# Design review: a minibinder for an Enterococcus post-transcriptional regulator

The target was a post-transcriptional regulator from Enterococcus.

Target sequence: MKLVDKWYFRDSLRRKEREFNESGYKTVTQEALWNYCVDYLWPRQKATTRRQQKRVLALVTPHAFFDYQQLKAQTKQTTLADMGDLSDLF

Starting binder sequence: MSEKIERRIRRARAARKELISEYLILAEYFRAEEGRMSPEKREQYREILGRYREAIALLARLIEALRAMQ

Predicted complex (target, then binder):
């Protein structure tokens, strides 16, 4: 389901990854872009068909991507602060 | 007992790897863009990055402690 869909978008993801890397953001990977699309971008844009999803992915900008990454990190910041309670890892 | 410890080590390593990947992405962006950020935005990034570093370090110590129990 998810891996088959990811493979369908492989050229689109590779092209976008290259675009980010050429702009100086070399740590951004296809995996990071895929997660951004699946978890946030496509649901928010209500992109339900593969054609819509490719179009929306092609329009991804660094500003939009990093705004989401910061928001995600701020939400995780509460969870990171709670990592002092690591009882289930002991 | 040993099997449970091994599972916890694997979970901690996976969590640490994910945090490192996220940290590197945000740190690279911050280094490139901090001069164009408001003072408030820069402080938000510094706080976020600091918490990532702390969690990454904590997980390294946890993994070391768990390995010592084997």
């Amino acid at each position: 389901m998810k891996l088959v869909d990811k493979w369908y978008f492989r050229d689109s993801l590779r092209r976008k990854e290259r675009e980010f890397n050429e702009s100086g953001y070399k740590t951004v990977t296809q995996e990071a872009l895929w997660n951004y699309c699946v978890d946030y971008l496509w649901p928010r844009q209500k992109a339900t068909t593969r054609r819509q999803q490719k179009r929306v992915l092609a329009l991804v900008t660094p500003h939009a991507f990093f705004d989401y990454q910061q928001l995600k990190a701020q939400t995780k910041q509460t969870t990171l602060a709670d990592m002092g309670d690591l009882s289930d890892l002991f | 007992m040993s099997e449970k410890i091994e599972r916890r080590i694997r979970r901690a390593r996976a969590a640490r790897k994910e945090l490192i990947s996220e940290y590197l992405i945000l740190a690279e962006y911050f280094r490139a863009e901090e001069g164009r950020m408001s003072p408030e935005k820069r402080e938000q990034y510094r706080e976020i990055l600091g918490r990532y570093r702390e969690a990454i370090a904590l997980l390294a110590r946890l993994i070391e402690a768990l390995r010592a129990m084997q």

All structures and effects on binding described here were computed, not measured.

## Design 1: R11Y/I48K/L59P

Three replacements were made in the starting binder, the first template. Its Arg11 had no lasting target contact, Ile48 lay against target Gln74, and Leu59 grazed target Met83.

The combination was predicted to be damaging, and the binder could not be placed on the target with confidence. Proline lacks the backbone NH that a helix uses for hydrogen bonding, so Pro59 may have disrupted binder helix 2, but no replacement was tested alone.

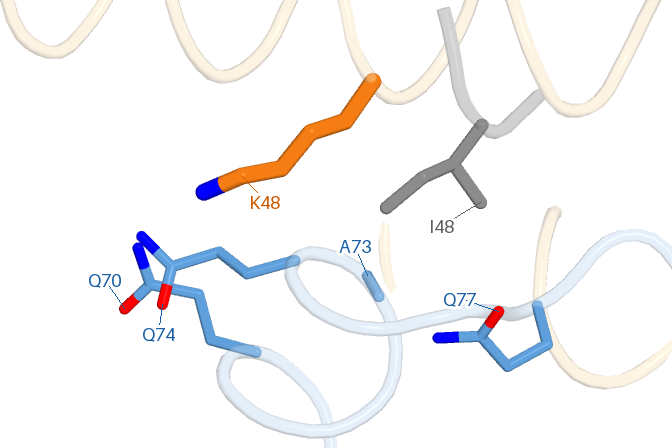
I48K is shown near target Gln70, Ala73, Gln74 and Gln77, with the old side chain gray, the new one orange and target residues blue. Throughout, dashed lines are the polar contacts of just the one model drawn; some don't hold up in repeat predictions, and the text doesn't count them.

## Design 2: L24N

Leu24, in binder helix 1, rested against target Thr27. Its replacement by asparagine was predicted to be tolerated, and the template was kept.

Asn24 still met Thr27 and formed a backbone hydrogen bond with it, while binder Leu58 lost contact with target Met83. Position 24 apparently did not need a hydrophobic side chain.

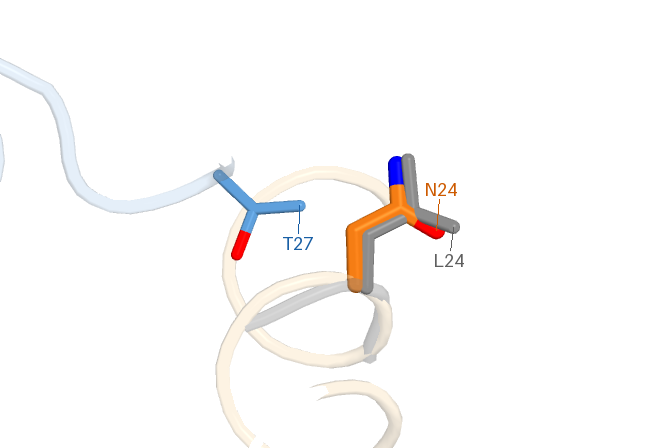
L24N is shown beside target Thr27.

## Design 3: L26N/R51K/Y52H

Binder Leu26 contacted target Gln69, while in helix 2, Arg51 met target Gln77 and Tyr52 covered target Ala73 and Leu80. By the model, this design was about as likely to bind as the template, which stayed in place.

Asn26 only brushed target Gln69, Gln70 and Ala73. Lys51 retained Gln77, and His52 kept Ala73 but not Leu80. A new contact between binder Ile25 and target Gln69 may have offset the losses.

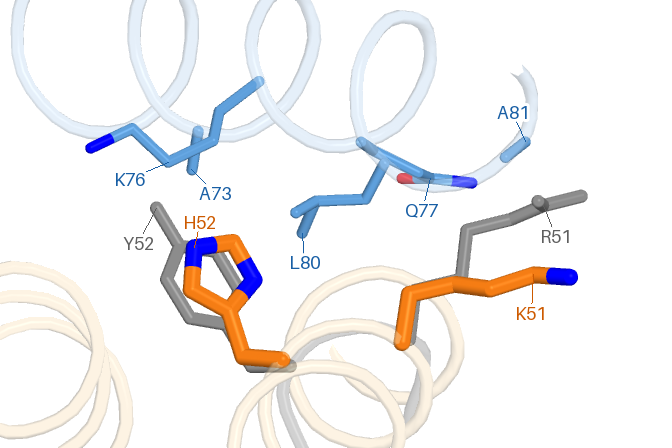
Y52H and R51K are shown with target Ala73, Lys76, Gln77, Leu80 and Ala81.

## Design 4: L24F/E28F

Binder Leu24 and Glu28 both touched target Thr27. Glu28 also lay against target Tyr25 and hydrogen-bonded to the Thr27 side chain and the backbone of target Lys26 and Thr27.

With phenylalanine at both positions, the design was less likely to bind, by the model, and was dropped. No reliable bound arrangement emerged. Phenylalanine cannot supply glutamate's hydrogen bonds, which is a plausible cause, although added bulk at position 24 could also have mattered.

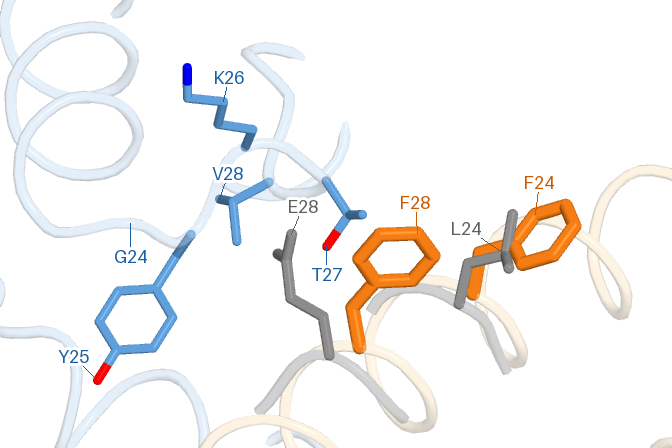
E28F and L24F are shown along the target stretch from Gly24 to Val28.

## Design 5: L26I

Binder Leu26, which sat against target Gln69, became its isomer isoleucine. This replacement was predicted to be damaging and was not kept.

The binder's placement was too uncertain for contacts to explain why. Asparagine had been tolerated here alongside other replacements in design 3, so shape may have mattered more than hydrophobicity: isoleucine branches closer to the backbone than either leucine or asparagine.

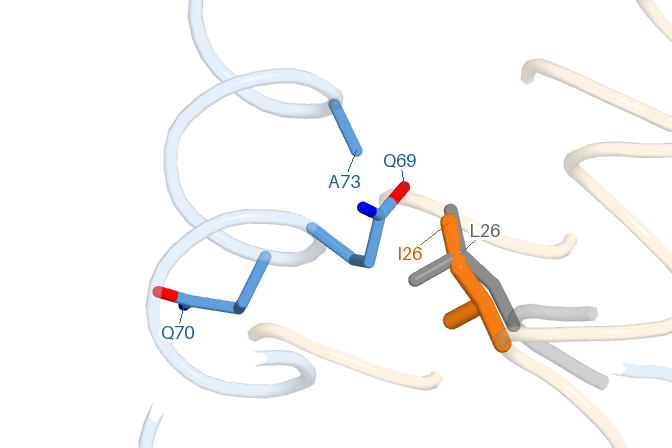
L26I is shown with target Gln69, Gln70 and Ala73.

## Design 6: L19I/K41L

In binder helix 1, Leu19 contacted target Leu80 and Met83. In helix 2, Lys41 lay along target Gln70 and hydrogen-bonded to it. The pair of replacements was predicted to be neutral, leaving the template unchanged.

Ile19 kept only Met83, and Leu41 scarcely reached Gln70. The lost hydrogen bond seemed dispensable, perhaps because binder Gln44 and Tyr45 also engaged that glutamine.

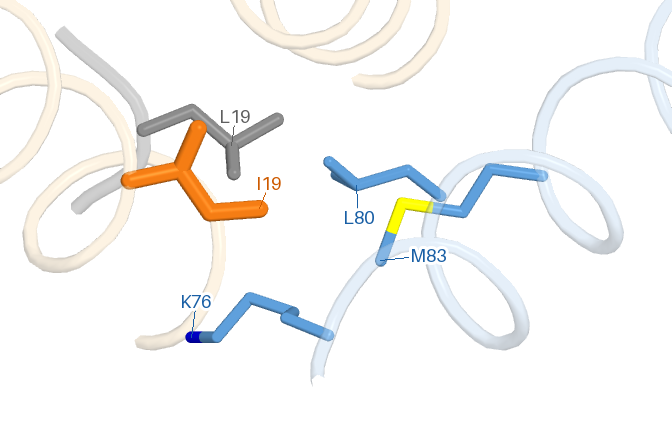
L19I is shown among target Lys76, Leu80 and Met83.

## Design 7: L19I

Here binder Leu19, the neighbor of target Leu80 and Met83, was replaced alone. The model made this design neither more nor less likely to bind, so the template stood.

Ile19 made only glancing contact with both residues, suggesting that close packing at this position contributed little in this template.

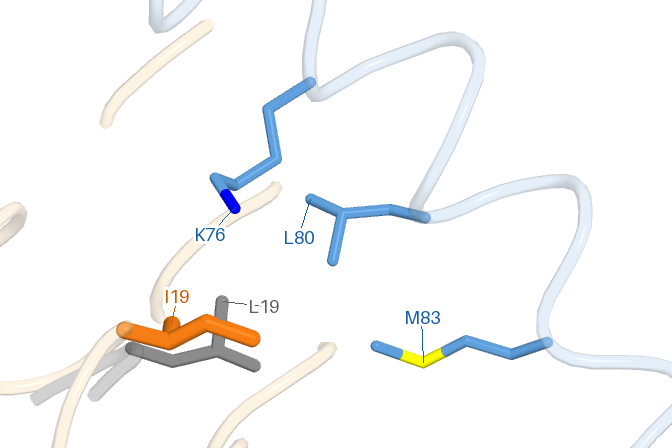
L19I is shown with target Lys76, Leu80 and Met83.

## Design 8: L62I

Leu62, late in binder helix 2, leaned on target Phe90. Isoleucine was predicted to be tolerated there but was not adopted.

Ile62 met target Leu86 instead. Trading one hydrophobic partner for another probably left the balance much the same.

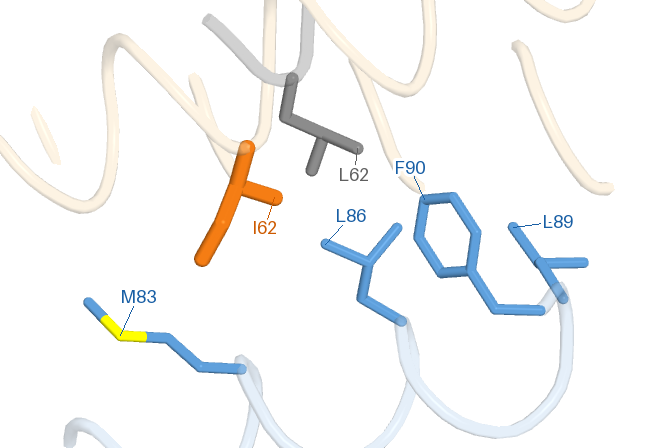
L62I is shown with target Met83, Leu86, Leu89 and Phe90.

## Design 9: K41S

Serine replaced binder Lys41, which had touched and hydrogen-bonded to target Gln70. Predicted binding was essentially unchanged, and the template was retained.

The short Ser41 had no persistent target contact. Together with design 6, this suggested that the interface did not depend on position 41.

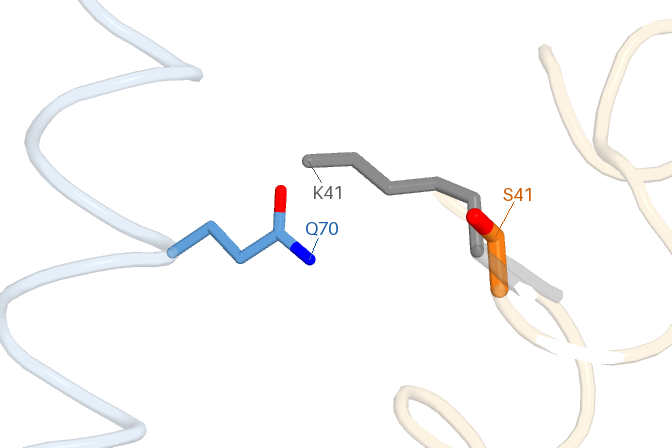
K41S is shown with target Gln70.

## Design 10: A32S

Ala32, in binder helix 1, had no regular partner on the target. Serine was predicted to be tolerated, without displacing the template.

Ser32 just reached target Tyr25, probably too lightly for the added hydroxyl to matter.

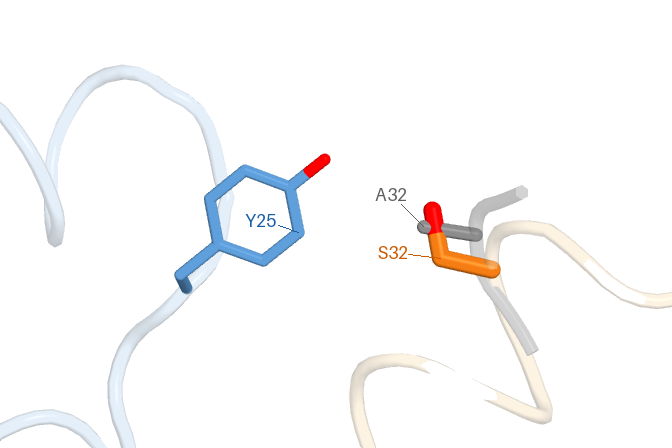
A32S is shown near target Tyr25.

## Design 11: L62K

This replacement put a charged side chain where binder Leu62 had met target Phe90. By the model, binding was about as likely as before, and leucine stayed in the template.

Lys62 lay against target Leu86 and Leu89. Lysine's hydrocarbon stem can cover nonpolar surface while its charged tip stays in water, which may explain why it served as well as leucine or isoleucine.

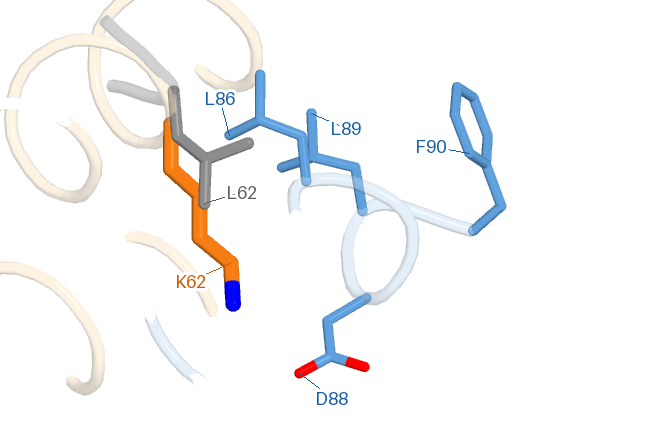
L62K is shown with target Leu86, Asp88, Leu89 and Phe90.

## Design 12: R8G/I25M

Both replacements fell in binder helix 1, where Arg8 skimmed target Phe90 and Ile25 contacted target Thr27, Val28 and Phe66. The design was far more likely to bind, by the model, and became the template.

Met25 kept isoleucine's partners and added target Ala32 and Phe65. Gly8 made no lasting contact, and binder Leu58 gained target Phe90. The longer, flexible methionine probably filled a largely hydrophobic pocket more fully, although this design alone could not separate the two replacements.

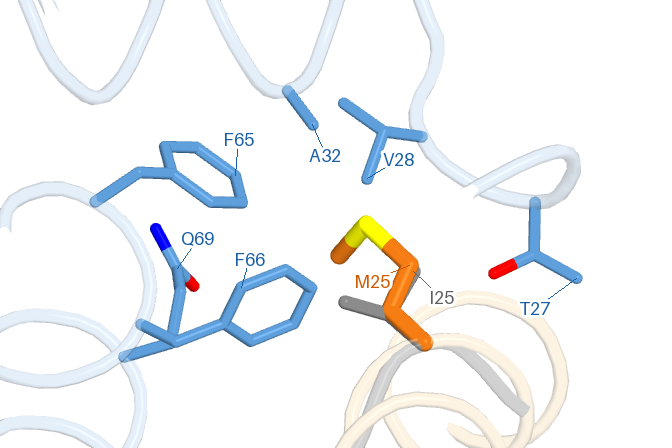
I25M is shown among target Thr27, Val28, Ala32, Phe65, Phe66 and Gln69.

## Design 13: L58E

In the new template, Leu58 of binder helix 2 touched target Met83, Leu86, Ser87 and Phe90. Glutamate was predicted to be advantageous and was carried forward.

Glu58 lay against target Leu80, which lost its contacts with binder Leu19, Arg51 and Tyr52. Binder Arg11 gained a salt bridge to target Asp88, Leu19 reached target Lys76, and Arg51 hydrogen-bonded to the backbone of target Ala73. Since Glu58 formed no salt bridge to the target, the benefit may have come from this wider rearrangement.

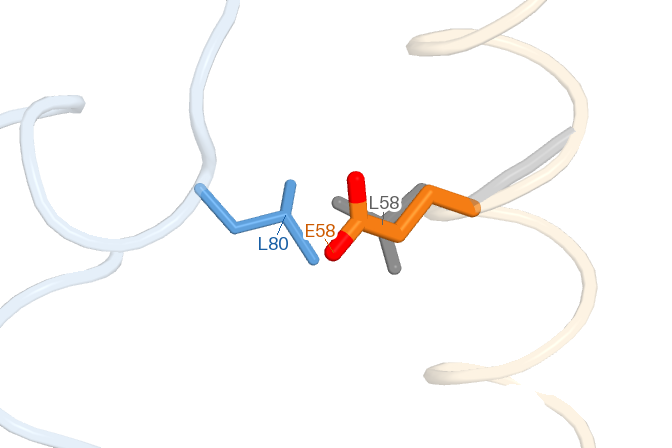
L58E is shown beside target Leu80, with the old binder superimposed on the new pose.

## Design 14: M25I

Binder Met25, surrounded by target Thr27, Val28, Ala32, Phe65 and Phe66, was returned to isoleucine. The reversal was predicted to be severely damaging, so methionine stayed.

Ile25 no longer reached Ala32 or Phe65, and binder Ile48 lost target Ala73. New contacts from binder Glu28 to target Lys26 and binder Lys41 to target Gln70 did not compensate. Because Gly8 remained, this design isolated position 25 and pointed to methionine as the main source of the gain in design 12.

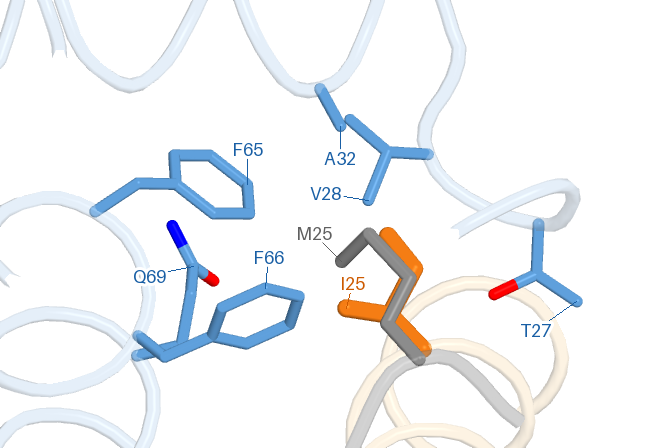
M25I is shown among target Thr27, Val28, Ala32, Phe65, Phe66 and Gln69.

## Design 15: L24N/E33Q/A55G

Binder Leu24 touched target Thr27, Glu33 hydrogen-bonded to target Tyr25, and Ala55 sat against target Thr78. Together the replacements were predicted to be tolerated, and the template did not change.

Asn24 contacted Thr27 as in design 2, and Gly55 only grazed Thr78. Gln33 kept the bond to Tyr25, which apparently needed no charge. Elsewhere, binder Lys4 took over from Arg11 in the salt bridge to target Asp88, binder Met1 and Lys4 met target Leu89, and binder Arg51 lost a hydrogen bond to Thr78.

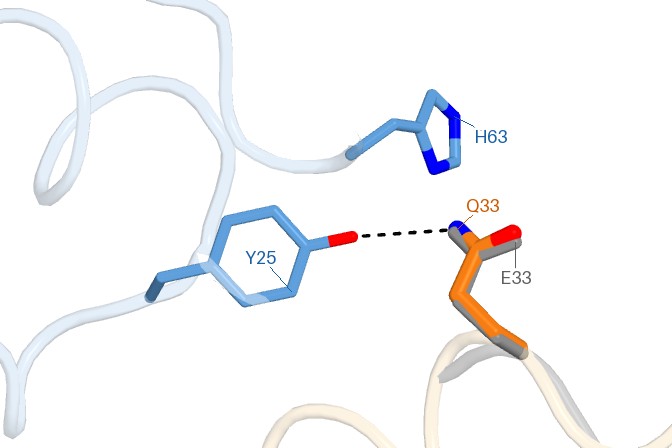
E33Q is shown with target Tyr25 and His63.

## Design 16: R11K/L24N

In the template, Arg11 formed a salt bridge with target Asp88, and Leu24 rested on target Thr27. The model left the likelihood of binding about level, and neither replacement was kept.

Lys11 preserved the salt bridge, suggesting that either positive side chain could serve. Asn24 again touched Thr27 and made the backbone hydrogen bond.

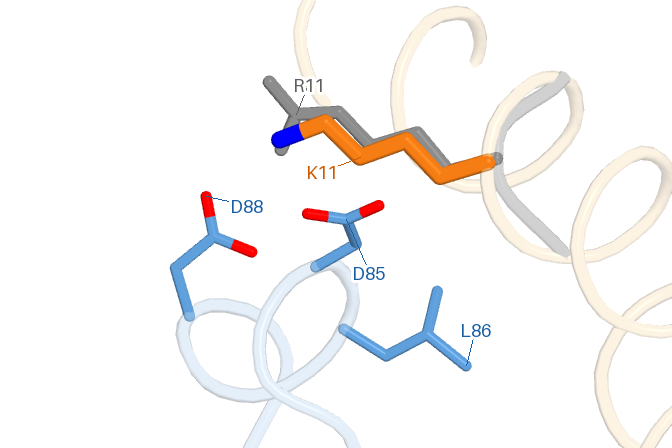
R11K is shown with target Asp85, Leu86 and Asp88.

## Design 17: L24N

Binder Leu24, still against target Thr27, was replaced alone in the current template. Asparagine was once more predicted to be neutral and was not retained.

Asn24 made its usual contact and backbone hydrogen bond with Thr27, and binder Glu28 gained contact with target Lys26. Added contacts did not necessarily improve predicted binding, perhaps because polar groups must give up water to make them.

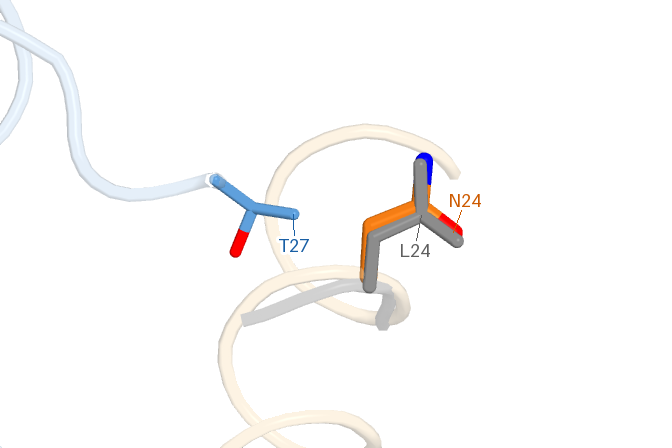
L24N is shown next to target Thr27.

## Design 18: A15K/Q44L/A55G

Ala15, in binder helix 1, had no stable target contact. In helix 2, Gln44 hydrogen-bonded to target Gln70 and Ala55 touched target Thr78. This combination was predicted to be advantageous and became the template.

Lys15 hydrogen-bonded to the backbone of target Gln77 and lay against target Met83. Leu44 covered target Gln70 and Gln74, while Gly55 hardly met Thr78. Binder Leu19 gained Thr78, and binder Glu33 and Tyr45 gained hydrogen bonds to target His63 and Gln70, respectively. Binder Arg11 lost its salt bridge to target Asp88, and Arg51 its bond to Thr78. Lysine's reach and leucine's packing were plausible contributors, but neither was isolated.

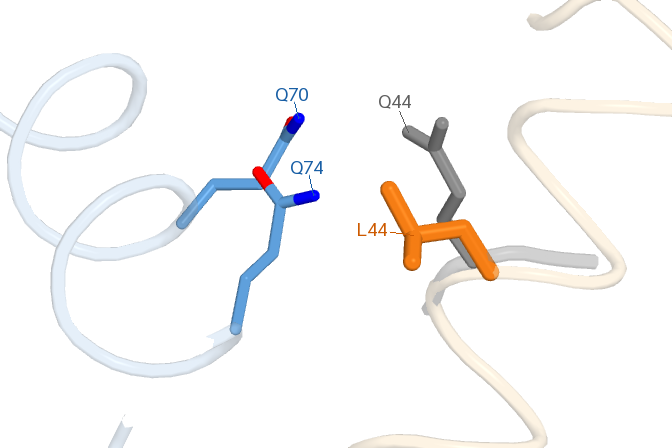
Q44L is shown with target Gln70 and Gln74.

## The final design

Design 18 was the best overall, carrying R8G/A15K/I25M/Q44L/A55G/L58E. By the model, it was far more likely to bind than the starting binder, and its interface was predicted with confidence.

Final binder sequence: MSEKIERGIRRARAKRKELISEYLMLAEYFRAEEGRMSPEKRELYREILGRYREGIAELARLIEALRAMQ

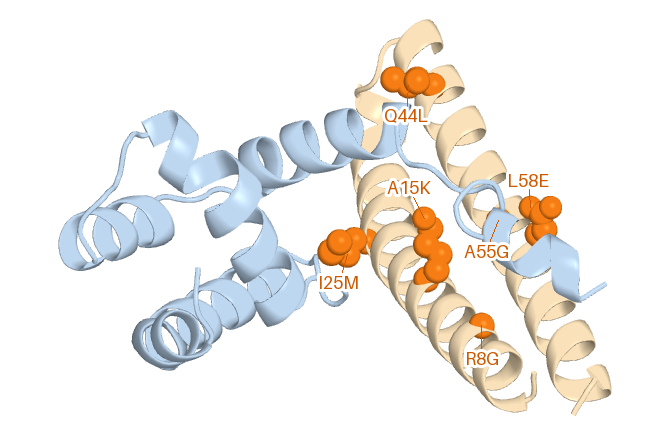
The whole final complex is shown with the target pale blue, the binder pale orange and side chains that differ from the start as orange spheres.

## What this target wants from a binder

The predictions most clearly favored a long, flexible hydrophobic side chain at binder position 25, where methionine reached target Ala32 and Phe65 as well as Thr27, Val28 and Phe66. Around it, binder Glu28 hydrogen-bonded to the target loop at Lys26 and Thr27, Tyr29 met target Tyr25, His63 and Phe66, and Glu18 and Glu22 paired with target lysines. These surrounding contacts were present at both start and finish but were never tested individually.

The predictions also favored Glu58 beside target Leu80, and Lys15, Leu44 and Gly55 as a set. In the final helix 2, binder Ile48, Arg51 and Tyr52 engaged the target around Ala73, while hydrophobic Leu62, Ala65, Leu66 and Met69 gathered around target Phe90. There was latitude in the templates tested: the binder tolerated Lys11, Ile19, Asn24, Ser32 and Gln33, leucine or serine at 41, and isoleucine or lysine at 62.

The predictions disfavored isoleucine at binder positions 25 and 26. With less certainty, since these replacements came in groups, they also argued against a proline within helix 2 and against paired phenylalanines at 24 and 28, which remove the hydrogen-bonding side chain of Glu28.